# Mutations at the interface of a minibinder and an actinomycete glycolipid-binding protein

The binder covered a surface of β-strands and adjoining loops on a glycolipid-binding protein from Actinomycetes. This surface combined nonpolar and aromatic side chains with several acidic groups and an arginine.

Target sequence: MAQDASYIWHGVETPSTERLRLTAADRIDVRSTVEVGDQRYDYAVELDSEWVFRALTIRTRDGRGLLLRRDTDGAWFADDEPRPDLAGAVDIDLSFSPFTNTLPIRRLNLPPRSSAEIVTAYVESPSLRVLPDPQRYTRLAPDTYLYESLDSDFTRRITVDPNGFVVDYPGLFRAGGGSALEG

Starting design, a helical minibinder of 66 residues: SKEEELEEMVEILEEKIKKSPELALLSGKLLRKLKAALARLKSGGEVSDEEMEELSEIFEEQIDAN

Modelled complex:
Amino acid sequence: MAQDASYIWHGVETPSTERLRLTAADRIDVRSTVEVGDQRYDYAVELDSEWVFRALTIRTRDGRGLLLRRDTDGAWFADDEPRPDLAGAVDIDLSFSPFTNTLPIRRLNLPPRSSAEIVTAYVESPSLRVLPDPQRYTRLAPDTYLYESLDSDFTRRITVDPNGFVVDYPGLFRAGGGSALEG
Amino acid sequence: SKEEELEEMVEILEEKIKKSPELALLSGKLLRKLKAALARLKSGGEVSDEEMEELSEIFEEQIDAN
């Protein structure tokens, strides 16, 4: 039985609004629109039922786009070009959305007070370039994770709802009214 | 030099963020990566040619995209 959810996020220090729809059945399908200043990103994500990334499409208002996918052998392709530099990454990370923080949170399912170091396929915006990005997640409490960049000094305590979706990403994002799981 | 190139990229990106605050969200990680690479060089570490090329290409595309 498919389940639907809707989420809204606002930028804290940057004028942005995201409206995301998620459908969970035999796989997870996500569609979202993000307005950031005068920029707009429409994106869709396909995950398997265990929150493992398969495909991302992005379209911008001005007609630019990205197709990013990871096959079952873990090989990455950006606009059909092989990306061996992304080997070892499992999750994507979008600069304009906290939705992608849920991917490692759900996939890793960290025990209390444990950590994992990961590499993401990070999508830089507005360029839509993709690069490997080393990170560490530490579960500090049932609803709280420490995010650490491993190639800079950036760290943040991220608060999530019971389903692992971001409620508060200090300085960057906050959940808006209307964020809820449906059905 | 790599240090001079990184310093220039940081300066340019910081100026663009001042003029377009939405870039703090969109390009903030690039800025942090540039600053971390620069700090590594200033403390006697290394930045590979591959890392420099990658950062430079992303930076150039960010400048062109804005």

All structures and binding changes described here were computed, not observed experimentally.

On helix 2 of the starting binder, Leu25 and Leu26 lay against largely nonpolar target residues, while Lys29 and Lys33 paired with target aspartates. On helix 3, Glu57, Ile58 and Glu61 gathered around target Arg129. Each trial mutated the current lead, meaning the best design up to that point.

## Trial 1: S27D and N66A

Predicted affinity after S27D and N66A stood below that of the starting design. Binder Ser27, on helix 2, had grazed target Glu124, Ser125 and Pro126, and the binder's terminal Asn66 had skimmed the same proline. The variant could not be placed reliably on the target. An aspartate near target Glu124 may have been repelled, but the effects of the mutations were not separated. Neither was kept.

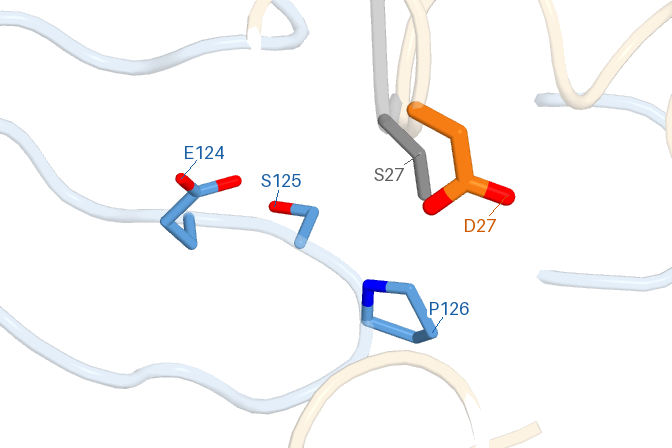
S27D is shown beside target Glu124, Ser125 and Pro126, with the old side chain in gray, the new one in orange and target residues in blue. Each close-up shows one of several predicted models, with close polar atoms joined by dashes; the text goes by what most predictions agree on, which may be fewer bonds.

## Trial 2: S27D and E57W

When S27D and E57W were applied, predicted binding went down sharply, and the pair was dropped. Tryptophan could not reproduce the salt bridge from binder Glu57 to target Arg129, and no dependable binding mode emerged. Losing that charge pair may explain why S27D fared worse here than alongside N66A.

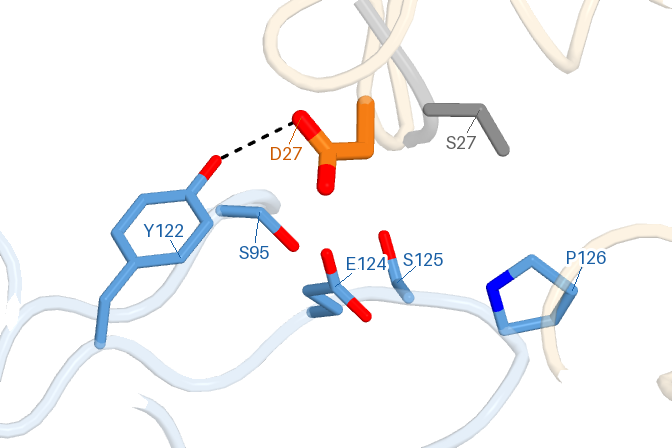
S27D is shown with target Tyr122, Glu124, Ser125 and Pro126.

## Trial 3: L23Y

With L23Y, recognition of the target was predicted to continue essentially unaltered. Leucine and tyrosine alike made only glancing contact with target Pro126 from helix 2, so the ring apparently added little in this setting. Elsewhere, binder Glu22 gained contact with target Pro15, and binder Lys29 lost its salt bridge to target Asp93. The starting design remained the current lead.

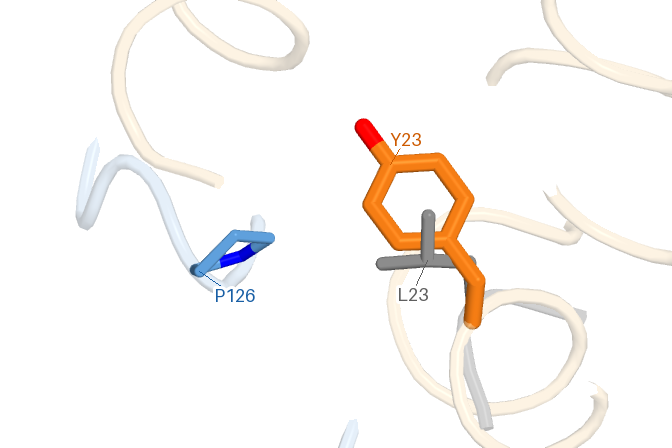
L23Y is shown next to target Pro126.

## Trial 4: L26R and K29I

When the binder carried L26R and K29I, its computed affinity fell steeply. Binder Leu26 had rested against target Val36, Ser125 and Pro126. Binder Lys29 had formed salt bridges with target Asp93 and Asp133, lain along Tyr122 and hydrogen-bonded to Tyr147. The pair put a charge at a largely nonpolar site and removed one from an acidic site, either of which could explain why no convincing complex was found. Both were discarded.

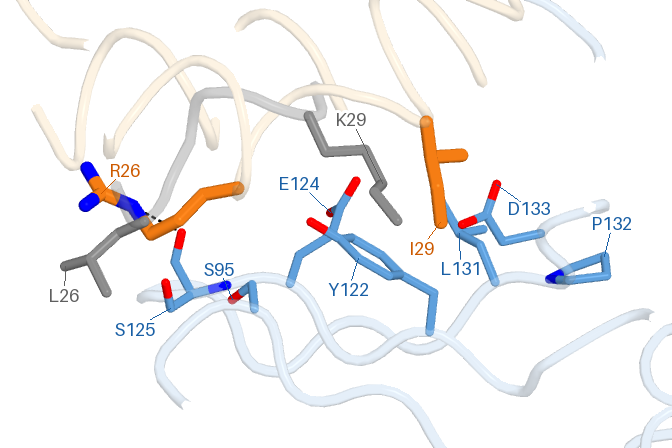
L26R and K29I are shown with target Tyr122, Glu124, Ser125 and Asp133.

## Trial 5: E22Q and I58T

E22Q and I58T were predicted to render the binder less potent at binding than the current lead, and were not kept. Binder Glu22, on helix 2, had sat near the like charge of target Asp38, while binder Ile58 had leaned on target Arg129 and Leu131. The pair removed that charge and shortened a nonpolar side chain, but with the variant's placement uncertain, the contacts did not explain the decline.

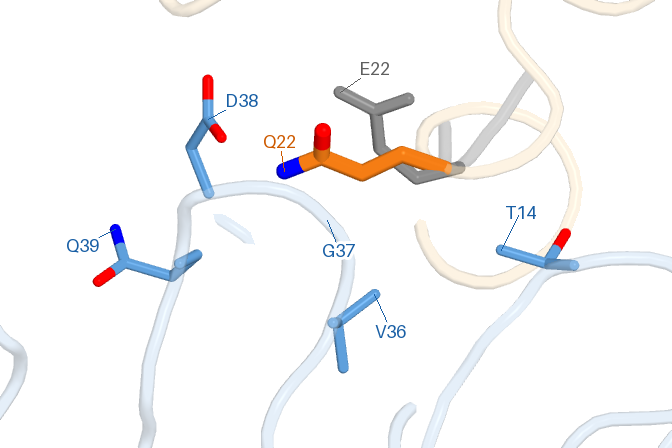
E22Q is shown near target Val36, Gly37, Asp38 and Gln39.

## Trial 6: L26K and E57Y

Modelled affinity after L26K and E57Y stood far below that of the current lead, which was retained. Lysine brought a charge to the binder position facing target Val36 and Pro126, and tyrosine removed a carboxylate that had paired with target Arg129. No reliable complex was obtained, and either mismatch could have contributed.

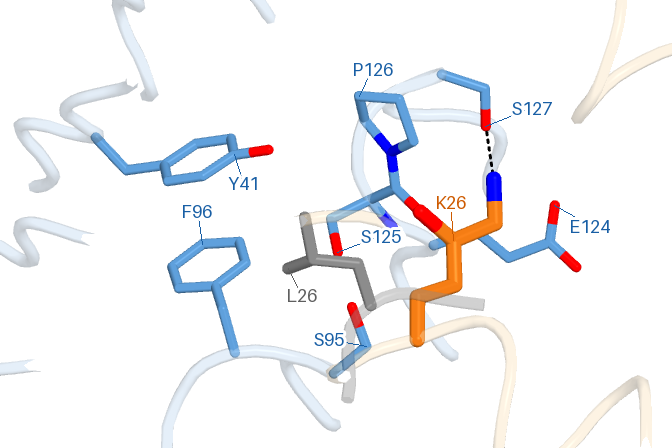
L26K is shown among target Tyr41, Phe96, Ser125 and Pro126.

## Trial 7: L30R

With L30R applied, computed binding went down, and the mutation was set aside. Binder Leu30, on helix 2, had only brushed target Glu124. Arginine might have paired with that glutamate, but no trustworthy arrangement supported this. The leucine may instead have helped the binder's helices fit together, since its slight target contact did not account for the loss.

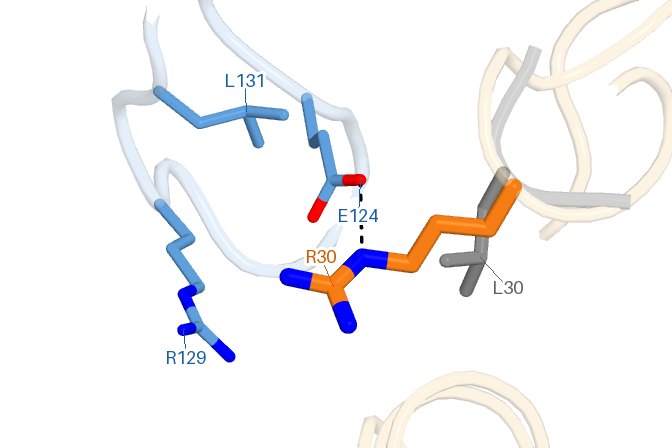
L30R is shown with target Glu124, Arg129 and Leu131.

## Trial 8: P21I

With P21I, recognition of the target was predicted to deteriorate, so proline was retained. Binder Pro21 had made marginal contact with target Thr14, and the variant's position on the target was unresolved. Proline often suits the first turn of a helix, so its value may have lain in shaping the start of helix 2.

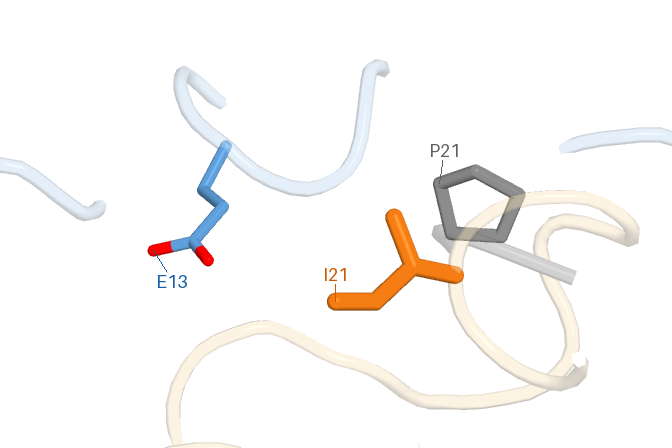
P21I is shown near target Glu13.

## Trial 9: S27M and I58T

When the binder carried S27M and I58T, its predicted affinity rose, and this variant became the current lead. Binder Thr58 preserved the contacts of isoleucine with target Arg129 and Leu131, reached Glu124 and added a hydrogen bond to Arg129. Binder Met27 made no lasting contact where serine had skirted the target.

Elsewhere, binder Glu22, Leu25 and Glu54 gained contacts with target Pro15, Val36 and Leu131, respectively. Binder Lys29 lost its salt bridge to target Asp93, and binder Gln62 no longer lay against target Glu124. Threonine's hydroxyl plausibly suited its charged neighbours, but I58T had also been part of the unfavourable pair in trial 5, so it could not be credited alone.

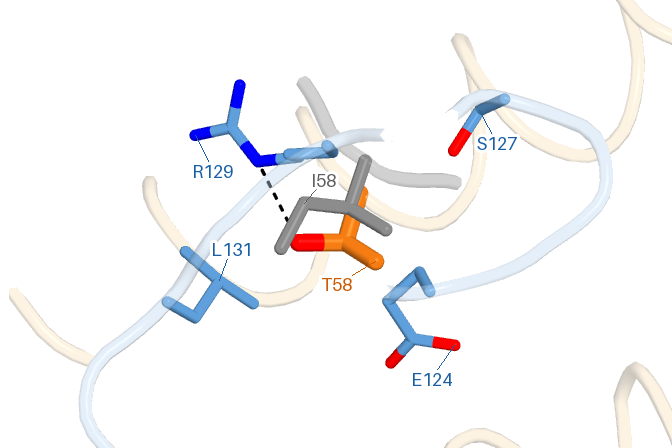
I58T is shown with target Glu124, Ser127, Arg129 and Leu131.

## Trial 10: L26N and A36E

L26N and A36E were predicted to render the binder far less potent at binding, and were dropped. Asparagine offered less nonpolar surface than leucine to target Val36 and Pro126. On helix 2, glutamate replaced a small alanine that had rested on target Ser152, next to the acidic Asp151. Lost packing, crowding and repulsion were all possible, although no credible complex was available to distinguish them.

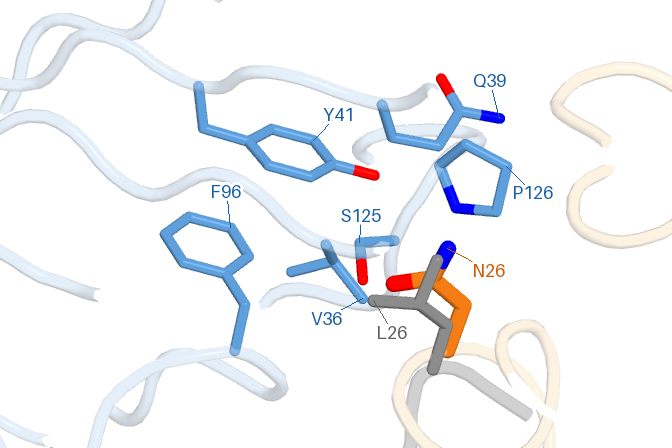
L26N is overlaid on the earlier design's pose, with target Val36, Tyr41, Ser125 and Pro126.

## Trial 11: L25A and A36S

Computed affinity after L25A and A36S stood far below that of the current lead, and neither was kept. Binder Leu25 had nestled against target Thr14, Val36 and Phe173, a space that alanine was probably too short to fill. Serine added a hydroxyl facing target Ser152. The variant had no well-defined placement, and the share of each mutation was unknown.

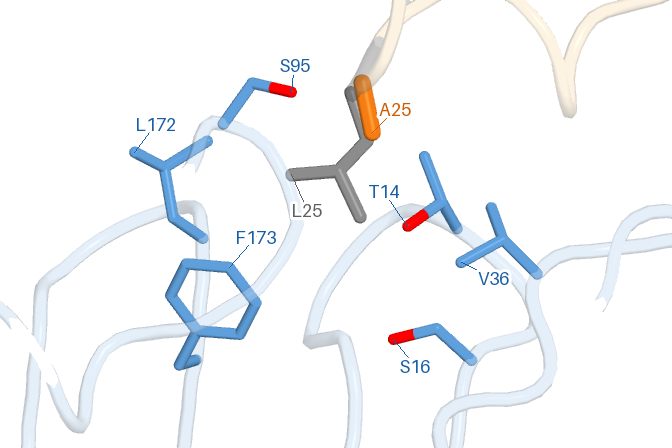
L25A is overlaid on the earlier design's pose, with target Thr14, Val36, Leu172 and Phe173.

## Trial 12: L25Q

When L25Q alone was applied, predicted binding went down sharply, and leucine was retained. Glutamine kept roughly the same bulk but presented an amide where leucine had met target Thr14, Val36 and Phe173. No dependable complex resulted, suggesting that this site required nonpolar character and that size was not enough.

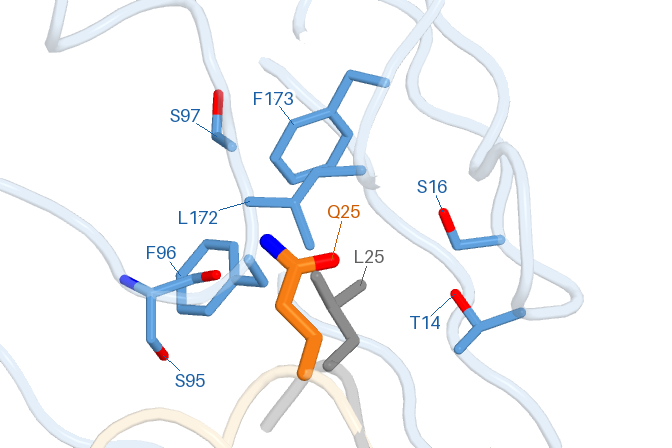
L25Q is overlaid on the earlier design's pose, with target Thr14, Phe96, Leu172 and Phe173.

## Trial 13: A36L and E57P

With A36L and E57P, modelled recognition deteriorated greatly, and both were discarded. Leucine may have been too large where alanine had met target Ser152. Proline removed a salt bridge to target Arg129 and, lacking a backbone amide hydrogen, may have distorted helix 3. Without a reliable structure, neither cause could be singled out.

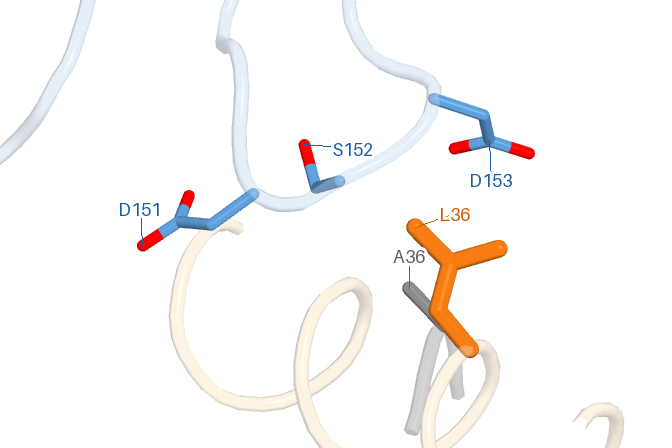
A36L is shown with target Asp151, Ser152 and Asp153.

## Trial 14: Q62D

When the binder carried Q62D, its computed affinity rose, giving a new current lead. On helix 3, Gln62 had hydrogen-bonded to the backbone of target Ser125 and to the backbone and side chain of Ser127. Aspartate kept the bonds to target Ser127 and settled against Glu124 and Pro126. Binder Met27 now reached target Pro126, while target Val36 gained contact with binder Glu22 and lost it with binder Leu25. The shorter side chain may have allowed a closer fit that outweighed the nearby like charge of target Glu124.

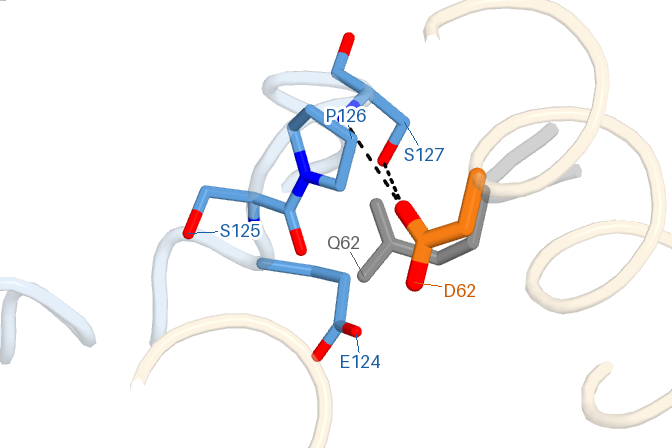
Q62D is shown with target Glu124, Ser125, Pro126 and Ser127.

## Trial 15: P21K and L25A

P21K and L25A were predicted to leave the binder far less potent at binding, and were rejected. They removed the proline near target Thr14 and the leucine lying against target Thr14 and Phe173, and the binding mode became uncertain. The result was consistent with a need for binder Leu25, although replacing Pro21 had also been unfavourable on its own.

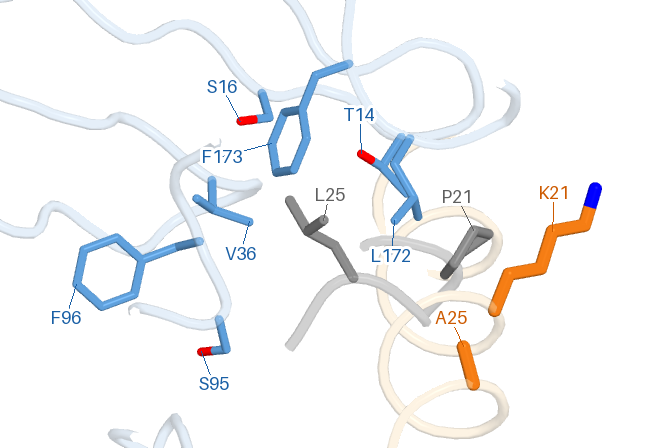
L25A and P21K are overlaid on the earlier design's pose, with target Thr14, Val36, Leu172 and Phe173.

## Trial 16: E22Q and N66A

Predicted affinity after E22Q and N66A stood above that of the current lead, and both were carried forward. Binder Gln22 met target Pro15, Val36 and Gly37 just as glutamate had, and binder Ala66, like asparagine, only skimmed target Pro126. These unchanged contacts did not explain the gain, although removing a negative charge near target Asp38 may have helped. Each mutation had earlier belonged to an unfavourable pair, suggesting that the accompanying sequence mattered.

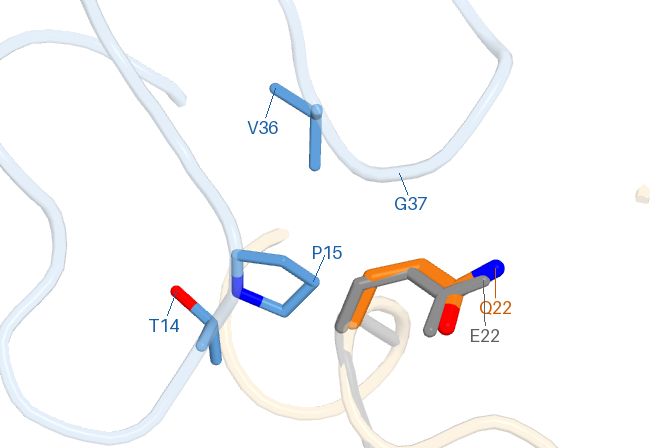
E22Q is shown with target Thr14, Pro15, Val36 and Gly37.

## Trial 17: K16V and L23Y

When K16V and L23Y were applied, modelled binding went up, and the variant became the current lead. Binder position 16, on helix 1, had no persistent target contact before or after. Binder Leu23 had also lacked one, but tyrosine hydrogen-bonded to target Gln39 and lay against Pro126. Binder Gln22 gained a hydrogen bond to target Asp38, while binder Leu26 met target Gln39 and formed a backbone hydrogen bond with target Ser125.

Tyrosine's ring and hydroxyl plausibly suited this mixed surface. However, L23Y alone had been neutral in trial 3, so the gain may have depended on K16V or the intervening mutations.

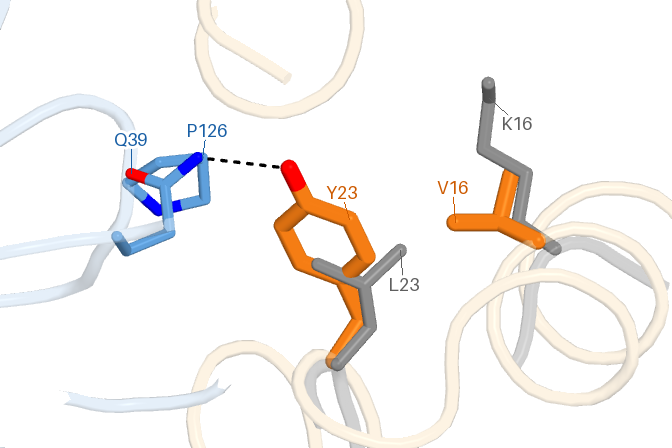
L23Y and K16V are shown with target Gln39 and Pro126.

## Trial 18: A24Y and E54V

With A24Y and E54V, recognition was predicted to continue about unaltered, and the pair was not adopted. On helix 2, Tyr24 rested against target Thr14 and Leu172, whereas alanine had scarcely reached Thr14. On helix 3, Val54 kept contact with target Leu131 but lost glutamate's salt bridge to Arg129. Binder Thr58 now touched target Leu131, while binder Leu26 lost its contact with target Gln39 and its backbone hydrogen bond with Ser125. Gains and losses may have cancelled.

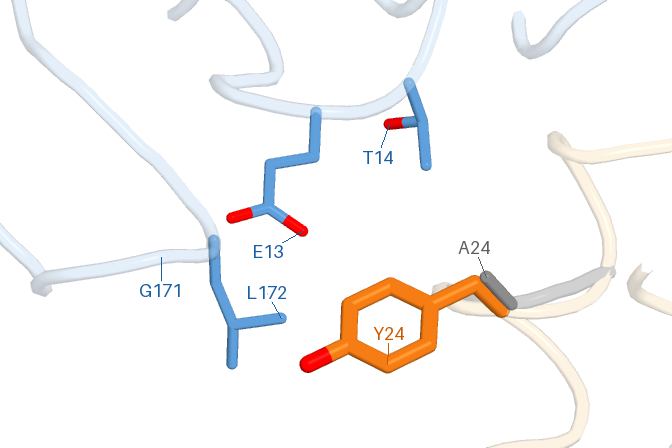
A24Y is shown with target Glu13, Thr14, Gly171 and Leu172.

## Final design and target preferences

The best design came from trial 17 and carried K16V, E22Q, L23Y, S27M, I58T, Q62D and N66A. Its predicted binding was far better than that of the starting design, and its interface was modelled with confidence.

Final sequence: SKEEELEEMVEILEEVIKKSPQYALLMGKLLRKLKAALARLKSGGEVSDEEMEELSETFEEDIDAA

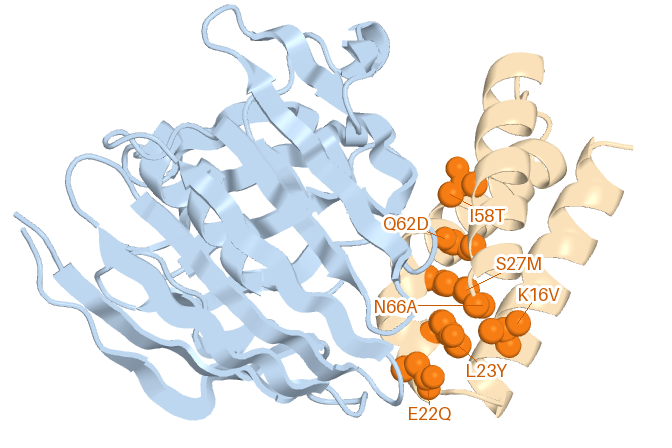
The final complex is shown with the target in pale blue, the binder in pale orange and the side chains that differ from the start as orange spheres.

The predictions favored a nonpolar centre on helix 2, with binder Leu25 against target Thr14 and Phe173, and binder Leu26 against target Val36, Gln39, Tyr41 and Ser125. Of these leucines, only Leu25 was tested by a single mutation. Further along, the favored designs kept binder Lys29 and Lys33 facing the acidic patch of target Asp133 and Asp151, binder Arg32 against target Phe154, and a small residue at binder position 36 against target Ser152.

On helix 3, the predictions favored glutamates at 54, 57 and 61 and threonine at 58 around target Arg129, with a short hydrogen-bonding aspartate at 62 beside target Ser127. Binder Gln22, Tyr23 and Met27 supplied hydrogen bonds or packing around target Asp38, Gln39 and Pro126, although, like binder Thr58, they were favored only in combinations.

The predictions disfavored a polar or much smaller residue at binder position 25, replacement of Pro21, and arginine at 30. On the less direct evidence of paired mutations, they also argued against polar or charged residues at 26, aspartate at 27, larger side chains at 36, and removal of the charges at 29 and 57.